# Fitting a minibinder to an ArpU family regulator

The surface this binder covers has two parts: a helical face where phenylalanine and valine sit among charged side chains, and loops from both ends of the chain. It belongs to an ArpU family phage transcriptional regulator from Bacillota. Every structure and outcome here comes from prediction rather than measurement.

The target sequence: MQTDLNLDIDCLKTARKVTEFLEKKLDRYLALSGKQRFDLKSPGMDGMPKAPSHGNGSESRMLNIWLAEEVVDCVGCAMRNMTKESQRILLSRYSDQMLTYNIARELSISSSTYSRKQEKALCEFADRFEFQLVKHGIHTEIEDLHVYPDEE

The starting minibinder, 93 residues long: SRNKTPEQEAEDQEELFEVLMEFARRLGEQHGPEFGPFMDDVKEIVEKAHARGRLDREELIREMVEAAKKYPPKLDKLIKSAIYRMDRLIRDV

Computed backbone of the complex, before any changes:
């Protein structure tokens, strides 16, 4: 093993990867779980079993639905466990689906200041989301959103 | 944040311990018998740090890098990935 690991992340590329996940990949998980983007603001309710175990062709579909439910819960938990400013930005952008211009206006900040704060929030989300994935036991099923120095 | 009480900090440290142990358990199971022993070493490192009363980022990373030296180069990519991910989990606290 090499002894000179660079443990910093590439925040710009990490933010891009998080953006792709939140804008595109998340829609598939929402659809499978029967949830909507506005549900990301609400705490989850335990009303359904989380680990179906039917052994047939429909088992694969049931496992996909179960995973989607866990992923959506992890996204919501991650957003609720961020700093308040970052949480406000990401929920406005990805739960309420507001245009960035309107969010910046509500926060009374310039577009350049907003862009910097959003990038910070997206990188913070990568950390909080991975933590939640581990807590929910699905970190081996969902791609890590961080970009490390010796990766692309 | 800066508003943590001592009780909140203790709860966060215990939660971090549980998260690091679960991470190591699942990753070791996922990648099979040649990689599993490294994650066993990681679990021992985390357990000993917890028993000392502190999960310190720099100490944990140093110990994991040292433990990695006894493993063959073919595992380098998996080991680096595990250490990177452990580092990010520790920083979350």
């Amino acid at each position: 093993m090499q002894t000179d690991l660079n443990l910093d992340i590439d925040c710009l590329k990490t933010a891009r990867k998080v953006t792709e996940f939140l804008e595109k990949k998340l829609d598939r998980y929402l659809a499978l779980s029967g949830k909507q983007r506005f549900d990301l603001k609400s705490p989850g309710m335990d009303g359904m079993p989380k680990a179906p175990s039917h052994g047939n062709g429909s088992e694969s579909r049931m496992l996909n639905i179960w995973l989607a439910e866990e992923v959506v819960d992890c996204v919501g938990c991650a957003m609720r466990n961020m700093t308040k400013e970052s949480q406000r930005i990401l929920l406005s952008r990805y739960s309420d689906q507001m245009l960035t211009y309107n969010i910046a206006r509500e926060l009374s900040i310039s577009s350049s200041t907003y862009s910097r704060k959003q990038e910070k929030a997206l990188c913070e989300f990568a950390d909080r989301f991975e933590f939640q994935l581990v807590k929910h036991g699905i970190h081996t099923e969902i791609e890590d959103l961080h970009v490390y120095p010796d990766e692309e | 944040s800066r508003n943590k009480t001592p009780e909140q900090e203790a709860e966060d440290q215990e939660e971090l311990f549980e998260v690091l142990m679960e991470f190591a358990r699942r990753l070791g199971e996922q990648h099979g018998p040649e990689f599993g022993p490294f994650m066993d070493d990681v679990k021992e490192i985390v357990e000993k740090a917890h028993a000392r009363g502190r999960l310190d980022r720099e100490e944990l990373i140093r110990e994991m890098v040292e433990a990695a030296k006894k493993y063959p180069p073919k595992l380098d990519k998996l080991i680096k990935s595990a250490i990177y991910r452990m580092d990010r989990l520790i920083r979350d606290v």

The binder's helix 1 lies across target Phe131, Val134, Lys135 and His139. Helix 4 shares part of that patch and reaches both terminal loops, while helix 3 meets target Met1. Each step tries a swap or two on the incumbent, the best design so far.

## 1. S81K

Is S81K, in helix 4, beneficial, detrimental or neutral? It is predicted to be beneficial, and the variant becomes the incumbent.

Ser81 has no steady partner, whereas lysine reaches target Tyr148 and forms a salt bridge with Glu151. Its length and positive charge probably suit this acidic tail. Binder Val65 also gains contact with target Thr3.

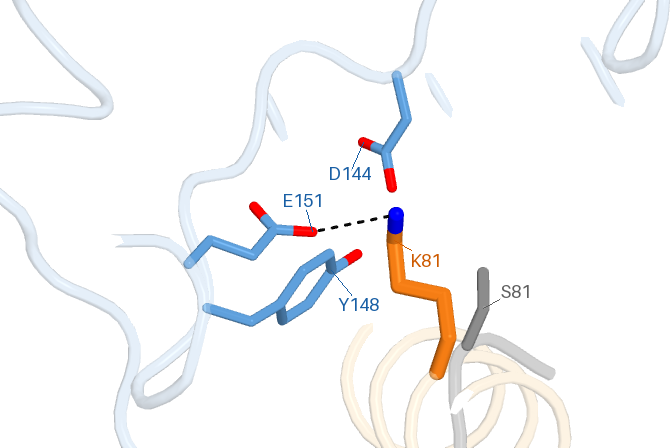
S81K with target Asp144, Tyr148 and Glu151, showing the old side chain in gray, the new in orange and target residues in blue. Throughout, dashed lines are the polar contacts of just the one model drawn; only those that persist from model to model count as bonds in the text.

## 2. F23L and I61M

Would you agree that F23L in helix 1, with I61M in helix 3, makes a better binder? The prediction disagrees: binding is far worse, and the incumbent stays.

Phe23 rests against target Val134 and His139, which leucine only grazes. Binder Arg26 also loses its links to target Gly137, Thr140 and Glu141. Position 61 hardly reaches target Leu7 either way, so the missing ring is the likelier cause, though neither swap is tested alone.

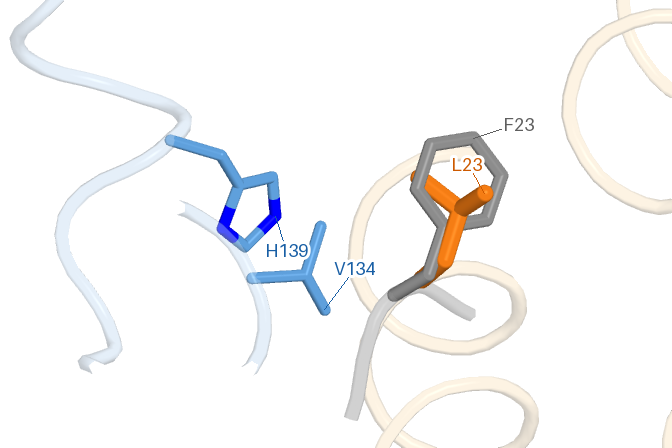
F23L beside target Val134 and His139.

## 3. R2S

Is R2S, in the binder's opening loop, an upgrade? No, it is predicted to be more of a sidegrade, and is not kept.

Arg2 only brushes target Asn81, and serine has no lasting contact, so there seems little to lose.

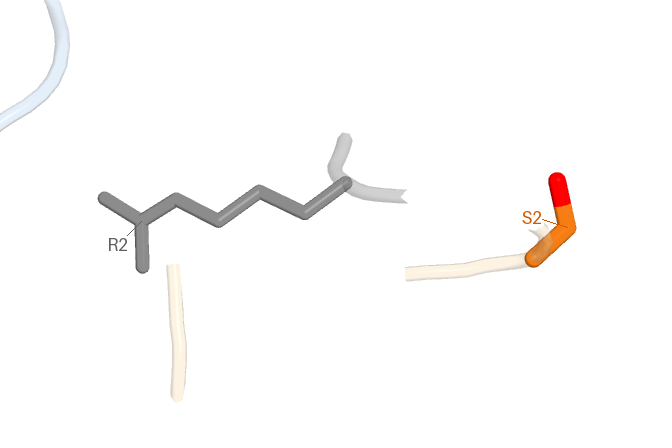
R2S with the old binder overlaid on the new pose and no target residue close enough to draw.

## 4. L89F

Does L89F, in helix 4, leave binding increased, decreased or unchanged? Predicted binding is sharply decreased, so leucine stays.

Both side chains sit against target Glu130, Phe131 and Val134. Elsewhere, binder Arg26 loses its bonds to target Gly137 and Glu141, and binder Val65 leaves target Thr3. The larger ring may crowd this spot and shift the binder.

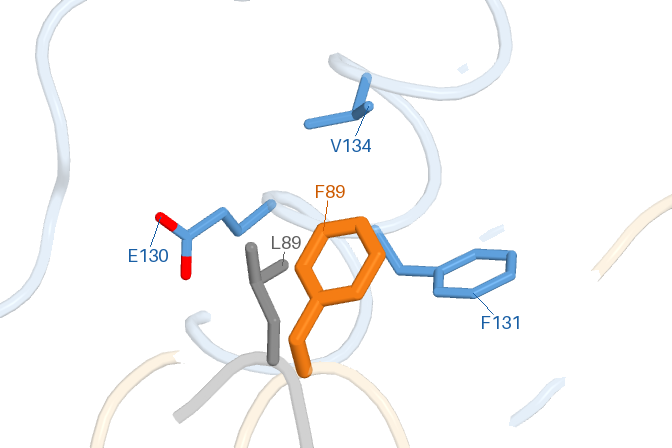
L89F among target Glu130, Phe131 and Val134.

## 5. E15A and A68E

Is pairing E15A in helix 1 with A68E in helix 3 likely to hurt the interaction? Yes, it is predicted to hurt badly, and both swaps are dropped.

Glu15 lies against target Phe131 and forms a salt bridge with Lys135; alanine keeps only a faint touch on Phe131. Ala68 contacts target Met1, but glutamate finds no stable partner. Contacts with target Thr3 and Leu5 also go, although binder Ile61 gains Leu7. The lost charge pair and the disturbed target tail could both contribute.

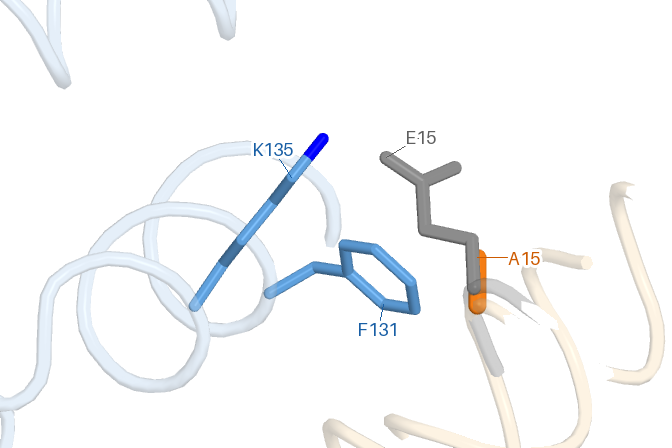
E15A beside target Phe131 and Lys135.

## 6. V93K

Which word fits V93K, at the binder's last residue: beneficial, detrimental or neutral? Neutral, by prediction, so the incumbent stands.

Valine and lysine both lean on target Phe131. The hydrocarbon stem of lysine can plausibly do valine's job.

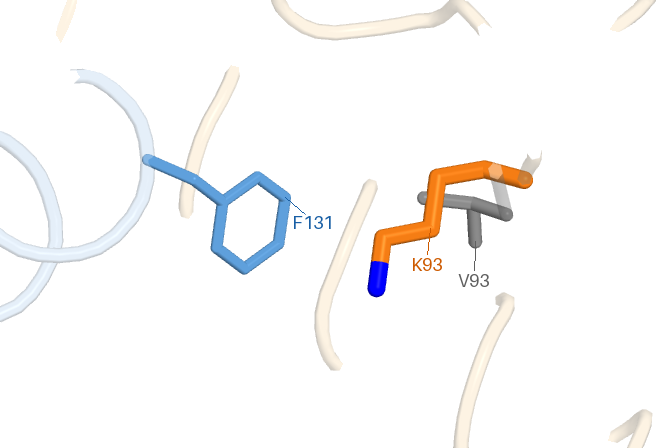
V93K next to target Phe131.

## 7. R2Q

Does R2Q, in the opening loop, give a better binder than the incumbent? No, predicted binding is about equal, and arginine remains.

Glutamine, like serine, gives up a glancing contact with target Asn81 and makes no steady replacement. This position appears peripheral.

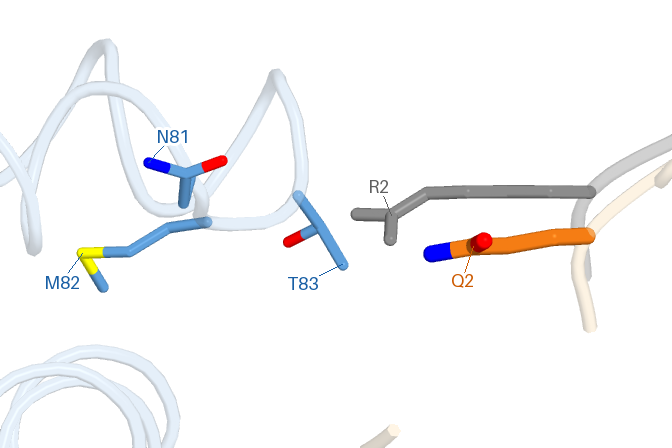
R2Q near target Asn81, Met82 and Thr83.

## 8. A68M

Is A68M, in helix 3, an upgrade? No, it is a predicted downgrade and is discarded.

Methionine loses alanine's contact with target Met1. As in step 5, binder Val65 leaves target Thr3 while binder Ile61 picks up Leu7. Since charged and greasy replacements share this pattern, small size is probably what counts.

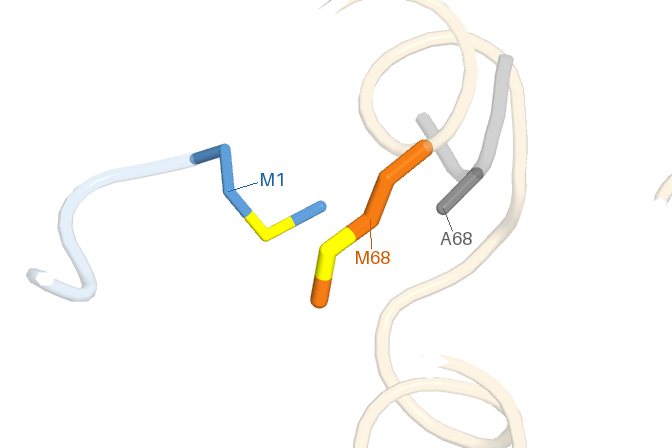
A68M with target Met1.

## 9. E22K and D87Y

With E22K in helix 1 and D87Y in helix 4, does binding rise, fall or hold? It is predicted to rise, and both swaps join the incumbent.

Lys22 keeps glutamate's contact with target Val134 and adds a hydrogen bond to the Lys135 backbone. Tyr87 meets target Leu7 as aspartate does, but offers a more hydrophobic surface. Binder Arg91 settles against target Arg128 despite their like charges, and binder Arg26 loses its salt bridge to target Glu141. Either swap could account for the gain.

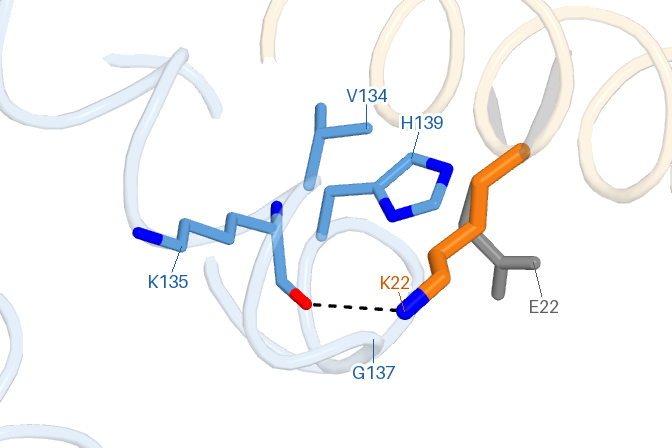
E22K with target Val134, Lys135, Gly137 and His139.

## 10. Y87S and R91Y

Would Y87S in helix 4, with R91Y in the loop beyond it, harm the interaction? Yes, modelled binding is worse, so neither is kept.

Serine scarcely reaches target Leu7, where Tyr87 rests. Tyr91 stays against target Arg128 without arginine's repulsion, but loses the hydrogen bond to the Asn81 backbone. Other contacts with target Leu5 and Gly137 disappear, while one with Ile9 forms. The blame cannot be assigned to one swap.

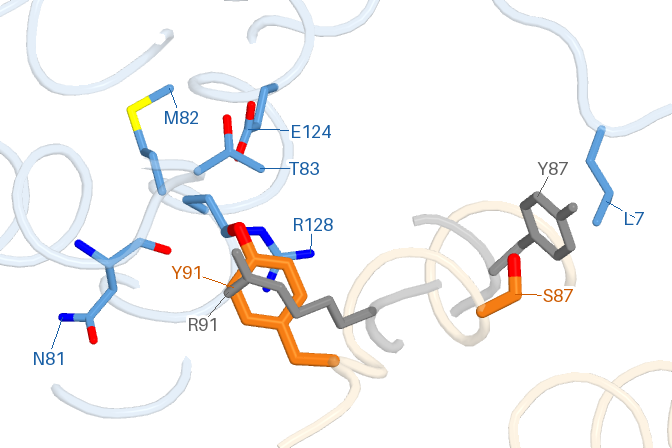
R91Y and Y87S with target Leu7, Asn81, Glu124 and Arg128.

## 11. L27E

Suppose someone claims that L27E, in helix 1, beats the incumbent: should you agree? Yes, it is predicted to bind better, and it is carried forward.

Leu27 makes no consistent contact, whereas glutamate hydrogen-bonds to target His139. Binder Phe23 and Arg26 already touch that histidine, so a polar partner may reinforce the cluster.

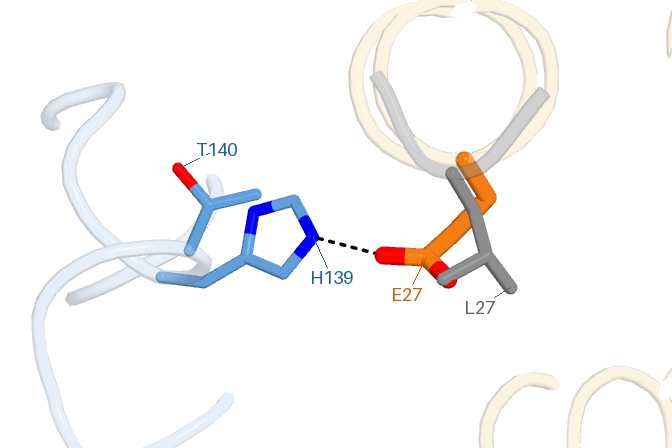
L27E beside target His139 and Thr140.

## 12. R85L

Does R85L, in helix 4, count as an upgrade? No, the computed result is a sidegrade, and arginine stays.

Arg85 forms salt bridges with target Glu130 and Asp144 and touches Tyr148. Leucine only rests on Glu130, and binder Tyr84 loses target Pro149. The contacts do not explain why this costs so little.

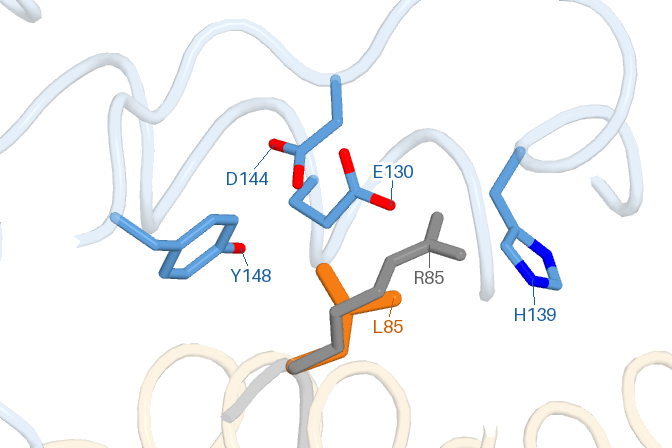
R85L with target Glu130, His139, Asp144 and Tyr148.

## 13. Q30T and Y84N

Is binding increased, decreased or unchanged by Q30T in helix 1 plus Y84N in helix 4? It is predicted to be roughly unchanged, so the incumbent holds.

Threonine gives up most of glutamine's contact with target Thr140. Asn84 loses tyrosine's contacts with target Leu7, Pro149 and Asp150, but retains Tyr148 and the hydrogen bond to the Asn6 backbone. Those may be enough.

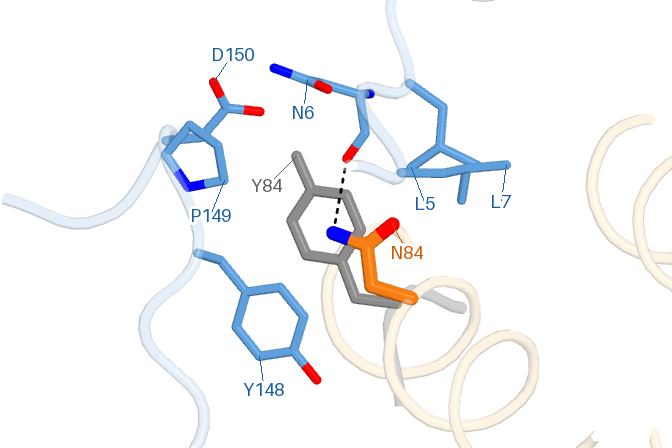
Y84N with target Leu5, Asn6, Leu7, Tyr148, Pro149 and Asp150.

## 14. R91I

Would you call R91I, in the binder's closing loop, beneficial, detrimental or neutral? The prediction is neutral, and the swap is set aside.

Arg91 bonds to the target's Asn81 backbone and pairs with Glu124, but sits beside positively charged Arg128. Isoleucine merely skims target Asp127 and Arg128. Lost attraction and relieved repulsion may roughly cancel.

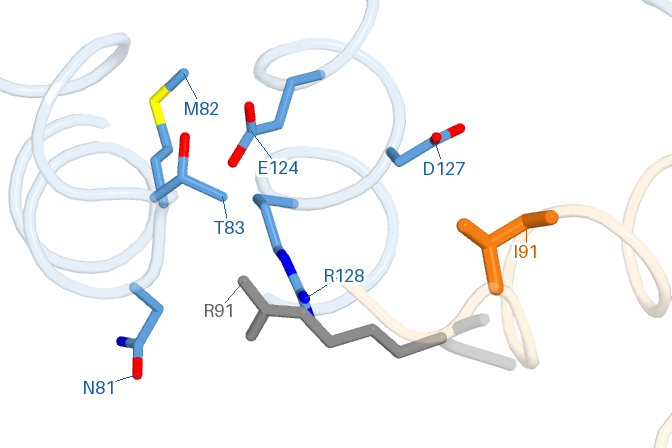
R91I with target Asn81, Glu124, Asp127 and Arg128.

## 15. Y87N and R91I

Is it fair to say that Y87N in helix 4, with R91I in the closing loop, improves on the incumbent? No, predicted binding is about equal, and neither swap is adopted.

Ile91 again sheds arginine's polar contacts, while Asn87 keeps tyrosine's contact with target Leu7. Since R91I alone is also neutral, position 87 appears not to need a ring.

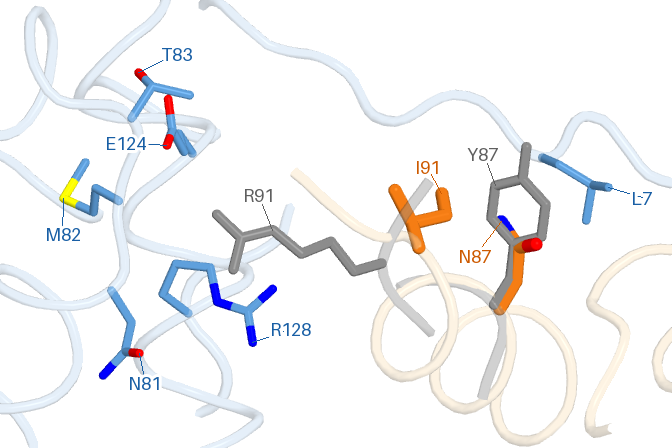
R91I and Y87N with target Leu7, Asn81, Glu124 and Arg128.

## What this target wants

The best design of the series comes from step 11. It carries E22K, L27E, S81K and D87Y, has a confidently modelled interface and is predicted to bind far better than the start.

Its sequence: SRNKTPEQEAEDQEELFEVLMKFARREGEQHGPEFGPFMDDVKEIVEKAHARGRLDREELIREMVEAAKKYPPKLDKLIKKAIYRMYRLIRDV

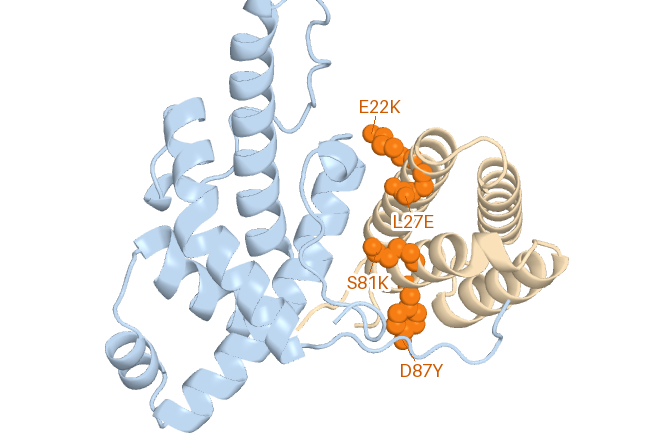
The whole final complex, with the target pale blue, the binder pale orange and side chains that differ from the start as orange spheres.

Against target Phe131, Val134 and His139, the predictions favor a closely fitted hydrophobic core: leucine at binder position 89 and probably an aromatic ring at 23. Around it they favor polar side chains that reach a partner, with Lys81 meeting target Glu151 and Glu27 meeting His139. Paired swaps suggest, less firmly, keeping Glu15 and Lys22 for target Lys135, and a residue at 87 that reaches target Leu7.

The predictions argue against extra bulk at binder Ala68 or Leu89. Binder Arg26 also seems worth protecting, since every variant that loses its hydrogen bond to target Gly137 fares worse. Positions 2, 30, 84, 85, 91 and 93 each tolerate at least one replacement, even where the original side chain looks well connected.